# Side chains at the interface of a minibinder and a Pyrobaculum protein

The starting design is a helical minibinder of 83 residues. Its target is a CobQ/CobB/MinD/ParA nucleotide binding domain-containing protein from Pyrobaculum.

Target sequence, possibly one domain of the protein: MRPVKLVVITSLDGGVGKTTLASVLAVAKGYTLLIDMDWEKADLSQLFRVPKKPGWLAPFLKGGLPYVHKISPILYLMPGYEAFELYQRFGEDVVKDYVEAMLEWVSYMPKFIGKLKIPVDTVVIDTSAALRTELLSKLQSFGVFNIFMADRRLISRISDIKAEHYRRYMAYSTLAVVNMVEKDELKMAKKIAPVVLKRVTINDYYGESIASSILRDRDNRKSIDNILTRIKLS

Starting design: GFDFAKEVLIEAIMNLDIKAAGMFVRFYVAGKYGLYHKKLKSDYLDKLRKAVNWLKSKFSKEEIEKMTAEEIQDKLVKYIEEQ

The two are predicted to dock like this:
Amino acid sequence: MRPVKLVVITSLDGGVGKTTLASVLAVAKGYTLLIDMDWEKADLSQLFRVPKKPGWLAPFLKGGLPYVHKISPILYLMPGYEAFELYQRFGEDVVKDYVEAMLEWVSYMPKFIGKLKIPVDTVVIDTSAALRTELLSKLQSFGVFNIFMADRRLISRISDIKAEHYRRYMAYSTLAVVNMVEKDELKMAKKIAPVVLKRVTINDYYGESIASSILRDRDNRKSIDNILTRIKLS
Amino acid sequence: GFDFAKEVLIEAIMNLDIKAAGMFVRFYVAGKYGLYHKKLKSDYLDKLRKAVNWLKSKFSKEEIEKMTAEEIQDKLVKYIEEQ
């Protein structure tokens, strides 16, 4: 039996396309469990229009079991609405406990998947932006494949005095991806990050439809295949 | 099916992982009572450690394993409130 691959998508900035990438990777690969741990927005859960409860936080709230929502025979999602709602109410006060809960999930994920008996060999976790580098280091010690997501704004920022913050964050990642790149920026973007995704038009904001829109572009298909190959070989 | 929360909580208790046990206590209070405790006085961690030690001394491992996660969380909260 193949071991479960754990992938975390992180970013420093909001709006860089973390949720889009999570959706595309999961749809393109299949046999994947998505987990929406972006407690600030819960965008991944909204994109797949899954029920609000129970999600990944439920087991900690009152002993509820998480529901692994079936999107298709080969694609599953654990919602993040409860964490989003609690964050709206209590703000940053809950974040340290969310980090602890995330680490417990990461540690137990292989056992959890084994007991569910669903056809999943990969878990992709969408996270809140600007996680501390201490946490990223800890995730790497668990063998988590950390994808640092940025957008085209990094191209102009990487030579700035503030670039040290981005370089430090990238140093804790397994792979960096620069998203929403225009055609004339591709050469420069590839100097900054090993994988680049071009800007595309998205007409339907449903998870599988977004994946189709990204994959319609041949260069983006190659980039997504590159990421999936790196995850497989890790 | 599988009771992830119970397994994680029992492991935290047996290993004296006060950080994890504290997370379970605070989320339980939030979920059940709609309250979330910020960092309390310096003695909060001490009260939590005492609660975990009390639970381990009062109940055998086998008895704890028969409890639900909610029952464990409730016992810890009640002990802390009584202190």
């Amino acid at each position: 039996m193949r071991p479960v691959k754990l992938v975390v998508i992180t970013s420093l900035d909001g709006g860089v396309g973390k949720t889009t990438l999570a959706s595309v990777l999961a749809v393109a690969k299949g046999y994947t469990l998505l987990i929406d741990m972006d407690w600030e927005k819960a965008d991944l859960s909204q994109l797949f229009r899954v029920p609000k409860k129970p999600g990944w936080l439920a087991p900690f709230l009152k002993g509820g079991l998480p529901y692994v929502h079936k999107i298709s025979p080969i694609l599953y999602l654990m919602p993040g609405y409860e964490a989003f709602e609690l964050y709206q109410r209590f703000g940053e006060d809950v974040v340290k406990d969310y980090v602890e809960a995330m680490l417990e999930w990461v540690s137990y994920m292989p056992k959890f998947i084994g007991k569910l008996k669903i056809p999943v060999d990969t878990v992709v976790i969408d996270t809140s932006a600007a996680l501390r580098t201490e946490l990223l280091s800890k995730l790497q010690s668990f063998g988590v494949f950390n994808i640092f997501m940025a957008d085209r704004r990094l191209i102009s920022r990487i030579s700035d005095i503030k670039a040290e913050h981005y370089r430090r964050y990238m140093a804790y990642s397994t792979l960096a991806v620069v998203n929403m790149v225009e055609k004339d920026e591709l050469k420069m973007a590839k100097k900054i990050a090993p994988v680049v995704l071009k800007r595309v038009t998205i007409n339907d904001y449903y998870g599988e439809s977004i994946a189709s829109s990204i994959l319609r572009d041949r260069d983006n298909r190659k980039s997504i295949d590159n990421i999936l190959t790196r995850i497989k070989l890790s | 099916g599988f009771d992830f929360a119970k397994e994680v909580l029992i492991e935290a208790i047996m290993n004296l992982d006060i950080k994890a046990a504290g997370m379970f206590v605070r989320f339980y209070v939030a979920g059940k009572y709609g309250l979330y405790h910020k960092k309390l006085k310096s003695d909060y961690l001490d009260k939590l450690r005492k609660a975990v030690n009390w639970l381990k001394s009062k109940f055998s491992k086998e008895e704890i394993e028969k409890m639900t996660a909610e029952e464990i969380q409730d016992k810890l909260v009640k002990y802390i409130e009584e202190q």

All structures and binding outcomes here are computed predictions, with none measured at the bench.

Binder helices 1 and 2 lay F4, M23, F24 and F27 around target F60. Beside this hydrophobic patch runs an acidic stretch, target D93, D97, E100 and E104, where the binder's R26 and K38 form salt bridges.

Each variant is compared with the template, the best design so far. Residues belong to the binder unless marked as the target's.

## 1. A20->R

A20, in helix 2, only grazes target E100 and E104. Arginine here is predicted to be neutral, and the template stays. R20 forms a salt bridge with target E104, but the cost of taking both charges partly out of water may cancel the benefit.

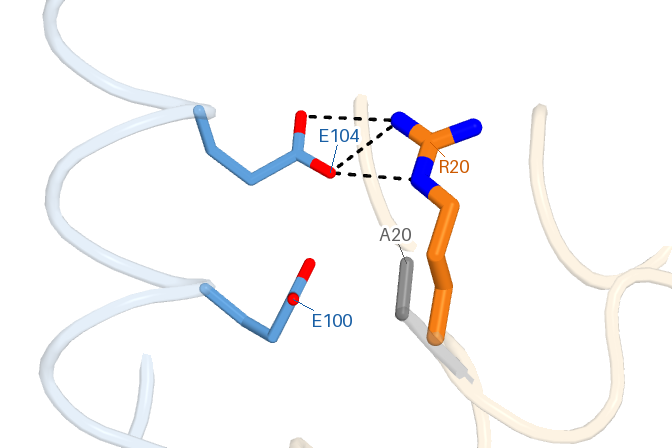
A20->R beside target E100 and E104, with the old side chain gray, the new one orange and target residues blue. Each close-up shows one of several predicted models, with close polar atoms joined by dashes; some don't hold up in repeat predictions, and the text doesn't count them.

## 2. D17->R/G34->W

Both positions lie in loops: D17 sits near the like charges of target E100 and E104, and the G34 backbone hydrogen-bonds to target R89. The pair brings a large predicted loss, with no reliable placement of the binder. Tryptophan may distort a turn that needs glycine's flexibility, though either mutation could be responsible.

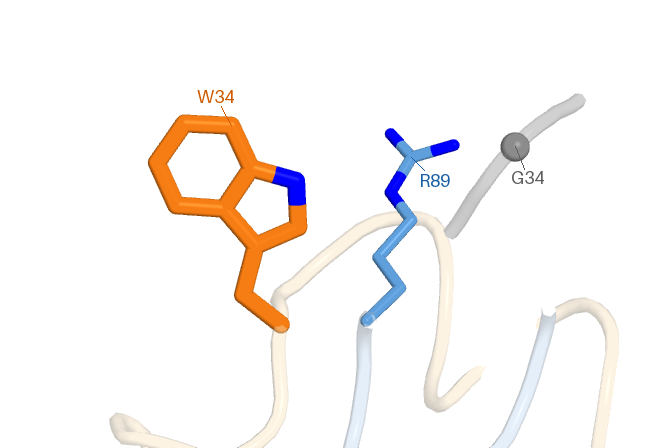
G34->W near target R89, with the variant laid onto the template's pose.

## 3. A69->Y

A69, in helix 6, has no consistent contact with the target. The mutation is predicted to be beneficial and enters the template. Y69 lies against target K62 and G63 and hydrogen-bonds to the backbone of target F60, a bond that Q73 gives up. Since one hydrogen bond replaces another, the added ring packing is the likelier source of the gain.

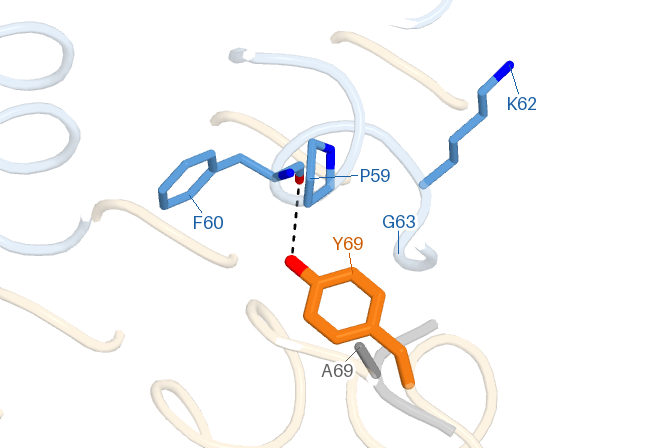
A69->Y with target P59, F60, K62 and G63.

## 4. V8->R/F24->E

V8, in helix 1, rests against target E104, and F24, in helix 2, against target F60. Together the mutations are predicted to be strongly deleterious. No dependable complex emerges. A carboxylate beside the hydrophobic patch is a plausible cause, but its effect cannot be separated from that of R8.

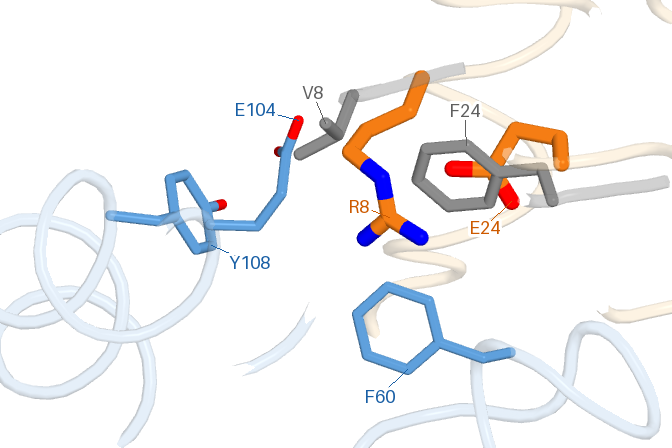
V8->R/F24->E with target F60, E104 and Y108.

## 5. M23->K/Y69->I

M23, in helix 2, touches target F60, D97, E100 and A101, while Y69 holds the backbone of target F60. The result is a large predicted loss. K23 gains a salt bridge to target E104 but leaves target F60 and A101. I69 still meets target K62 and G63, without the hydrogen bond. The new charge pair probably cannot repay what the two positions surrender.

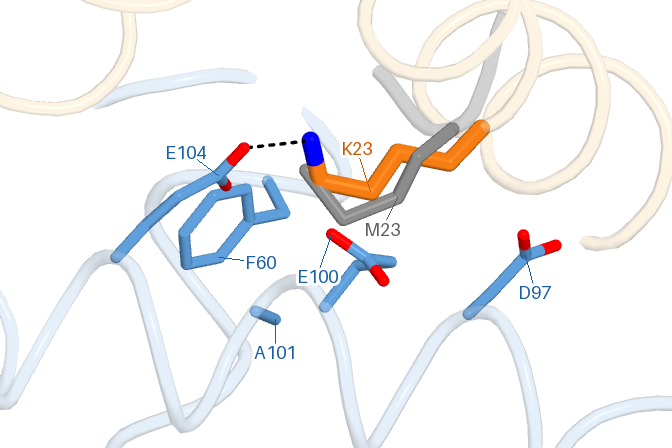
M23->K among target F60, D97, E100, A101 and E104.

## 6. R26->Y

From helix 2, R26 forms a salt bridge with target D97. Tyrosine is predicted to be strongly deleterious. It scarcely reaches the aspartate and has no positive charge to offer, which suggests that this salt bridge is an important anchor.

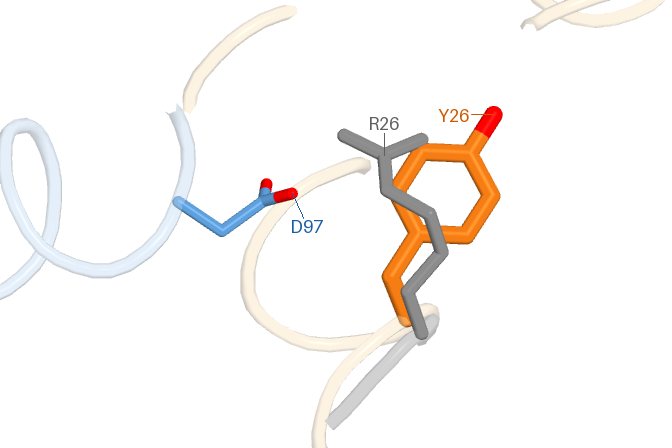
R26->Y beside target D97.

## 7. M23->L/Y69->A

M23 spans target F60, D97, E100 and A101, and Y69 contacts target F60, K62 and G63. This combination is predicted to be neutral, so the template keeps M23 and Y69. L23 preserves methionine's partners, whereas A69 only brushes target G63. Because undoing the gain of variant 3 has no net cost, leucine probably suits position 23 well enough to compensate.

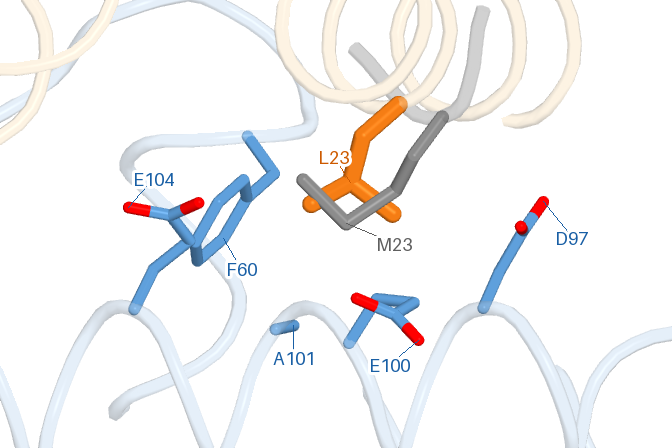
M23->L among target F60, D97, E100, A101 and E104.

## 8. A5->K

A5, in helix 1, sets its methyl group against target P59. A large predicted loss follows the change to lysine, and the binder's position becomes uncertain. The site probably lacks room for a long, charged side chain.

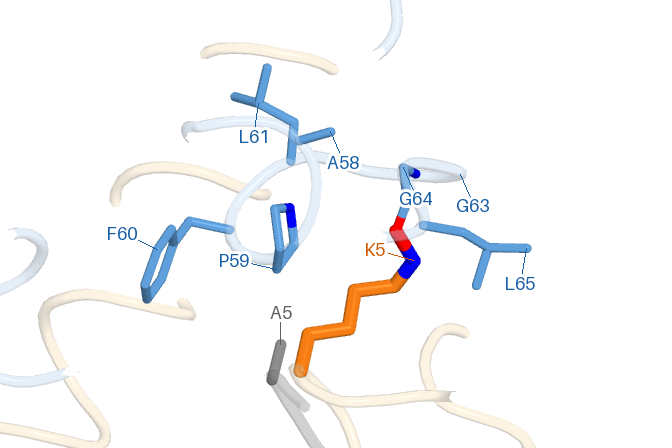
A5->K with target A58, P59, F60, L61, G63, G64 and L65.

## 9. F4->L/E70->R

F4, in helix 1, nestles among target P59, F60, E104, W105 and Y108. E70, in helix 6, just reaches target K62. The variant is predicted to be strongly deleterious and has no trustworthy bound arrangement. Leucine may underfill the aromatic pocket, and R70 may repel target K62, but neither effect is isolated.

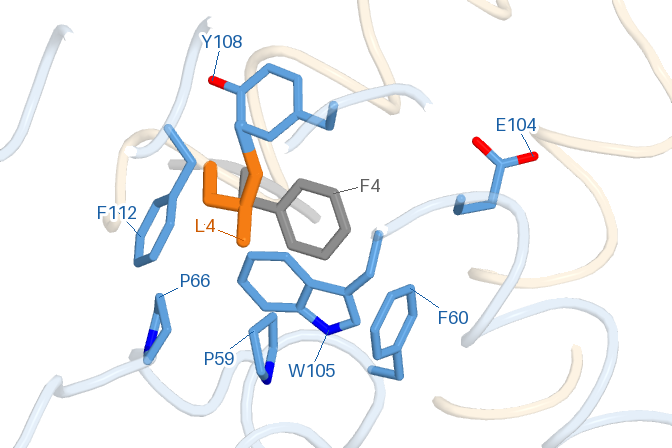
F4->L with target P59, F60, P66, E104, W105, Y108 and F112.

## 10. F2->R/M23->R

F2, in the N-terminal loop, touches target L65, F112 and K115, while M23 lies between target F60 and the acidic stretch. The two arginines give a predicted loss. R2 retains only target L65, and R23 leaves target F60 and A101 while pairing with target E104. As in variant 5, trading hydrophobic contact for charge looks unfavorable, though either position may contribute.

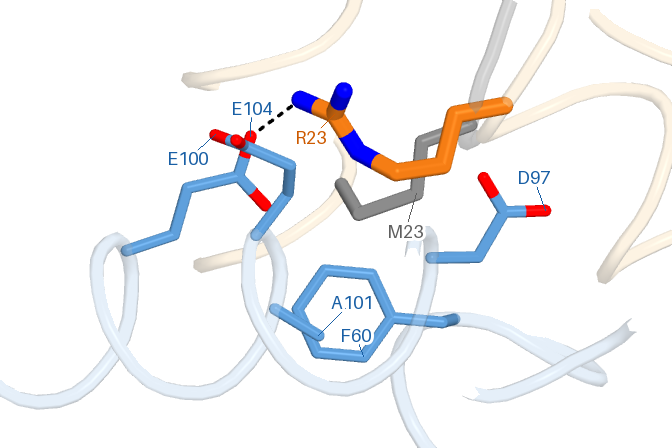
M23->R among target F60, D97, E100, A101 and E104.

## 11. A20->R/F27->I

A20 makes glancing contact with target E104. F27, also in helix 2, presses against target L57, F60, L61, L86, D97 and Y98. The pair yields a predicted gain, and both mutations join the template.

R20 forms a salt bridge with target E104, and I27 keeps target L57, F60 and D97. Nearby, A30 shifts from target L86 to target F90, and Y36 gains a hydrogen bond to the backbone of target D93. A20->R alone is predicted to be neutral in the starting design, so the smaller isoleucine may be letting the binder settle better, although the mutations could also act together.

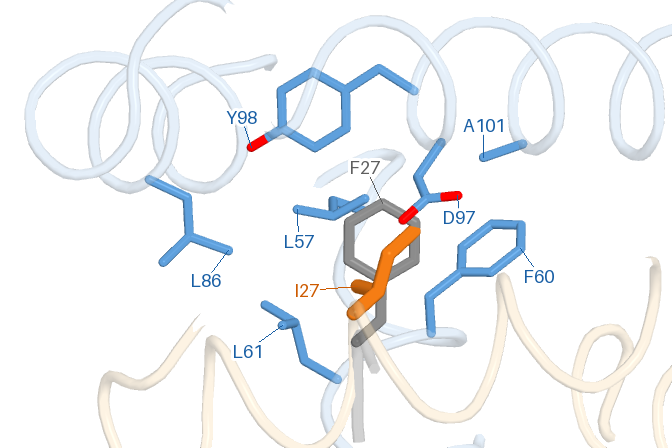
F27->I with target L57, F60, L61, L86, D97, Y98 and A101.

## 12. K39->Y

K39, in helix 3, makes no lasting contact with the target. Tyrosine is predicted to be beneficial and is carried forward. Y39 has no steady partner either, so direct contacts do not explain the gain. The effect may be indirect: H37 now packs against target F90 and hydrogen-bonds to target D93, and Y36 adds packing with target D97, although G34 loses its bond to target R89.

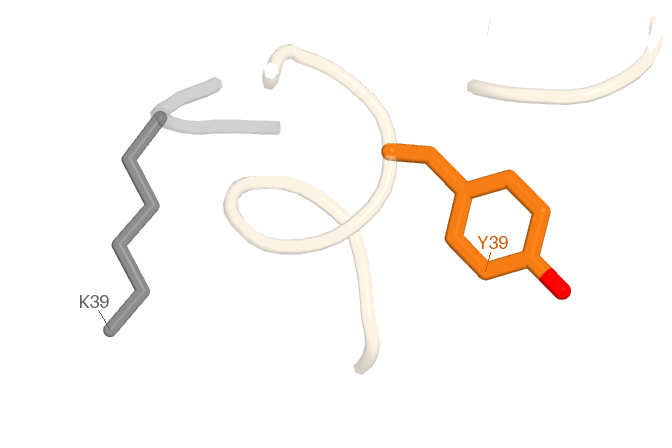
K39->Y, with the old binder laid onto the new pose and no target residue near enough to draw.

## 13. Y69->I

Y69 lies against target F60, K62 and G63 and hydrogen-bonds to the target's F60 backbone. Replacing it is predicted to be deleterious. I69 only skims target P59, K62 and G63, probably because it lacks tyrosine's reach, and it has no hydroxyl for the bond. This mutation may therefore account for part of the loss in variant 5.

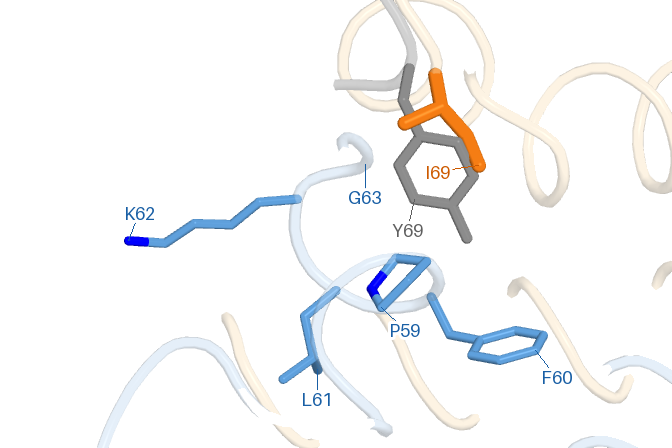
Y69->I with target P59, F60, L61, K62 and G63.

## 14. R20->K

R20 pairs with target E104. The exchange is predicted to be neutral, and arginine stays in the template. K20 keeps the salt bridge and packs against the same glutamate, so either positive side chain appears to serve.

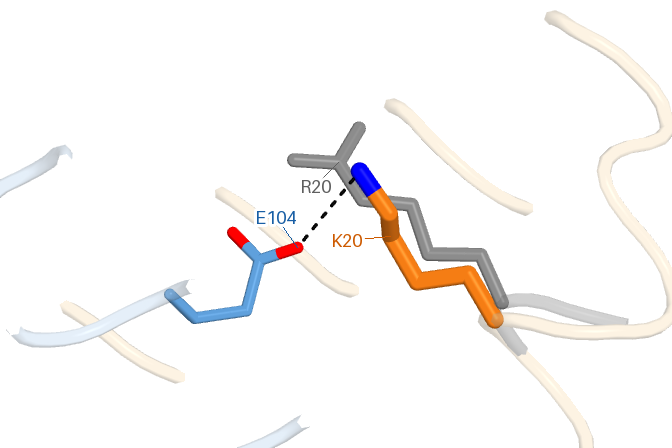
R20->K beside target E104.

## 15. I27->K

In the template, I27 contacts target L57, F60, L61 and D97. Lysine produces a large predicted loss. K27 touches target F60, D97 and A101 and hydrogen-bonds to the aspartate's backbone, but leaves both leucines, while M23 loses target F60. The likely problem is a charge placed in the hydrophobic patch without a salt bridge to offset it.

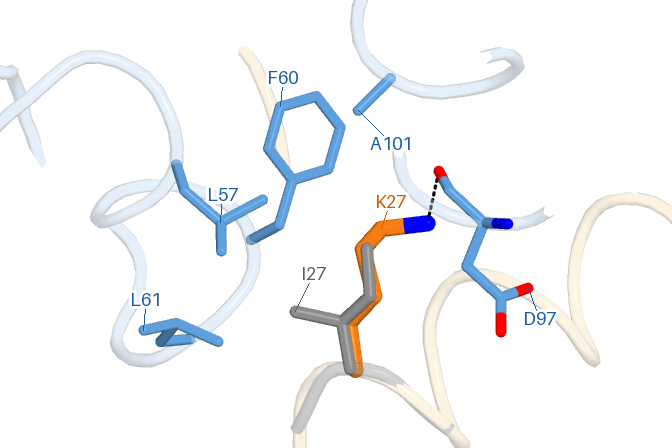
I27->K with target L57, F60, L61, D97 and A101.

## 16. D74->E

D74, in helix 6, has no stable partner on the target. Glutamate is predicted to be neutral, leaving the template unchanged. E74 also stays clear of the target and keeps the same charge, which probably explains the lack of effect.

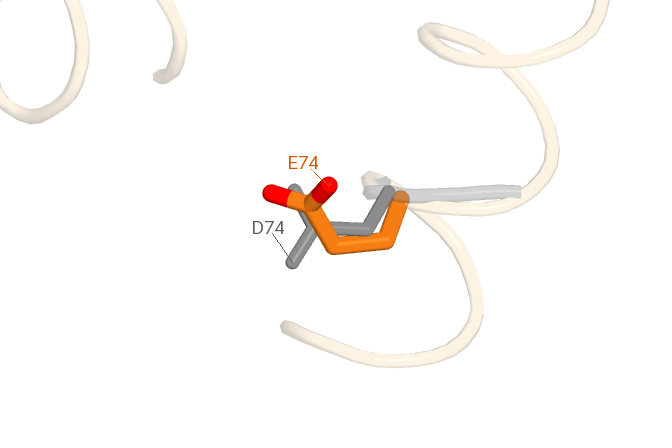
D74->E, with no target residue near enough to draw.

## The best design and what the target favors

Variant 12 is the best overall. It carries A20->R/F27->I/K39->Y/A69->Y, with a large predicted gain over the start and a confidently modelled interface.

Final design: GFDFAKEVLIEAIMNLDIKRAGMFVRIYVAGKYGLYHKYLKSDYLDKLRKAVNWLKSKFSKEEIEKMTYEEIQDKLVKYIEEQ

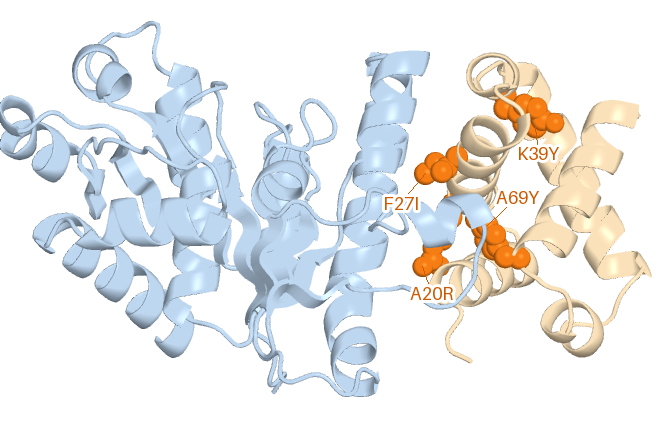
The final complex, with the target pale blue, the binder pale orange and side chains that differ from the start as orange spheres.

The predictions favor hydrophobic cover around target F60: methionine or leucine at binder position 23, isoleucine at 27, and a small residue at 5 against target P59. F4 and F24 belong to this cluster too and seem worth keeping, although each is changed only alongside another mutation.

Around that core, they favor R26 paired with target D97, and a tyrosine at 69 reaching the backbone of target F60. Position 20 accepts arginine or lysine opposite target E104. Y36 and H37 cover the region of target F90 and D93, perhaps helped indirectly by tyrosine at 39.

The changes to avoid, by these predictions, are losing the salt bridge at 26 and putting charges into the hydrophobic cluster, most clearly at 5 and 27 and probably at 23 and 24. Even beside an acidic surface, positive charge seems to fit best where it displaces no hydrophobic packing.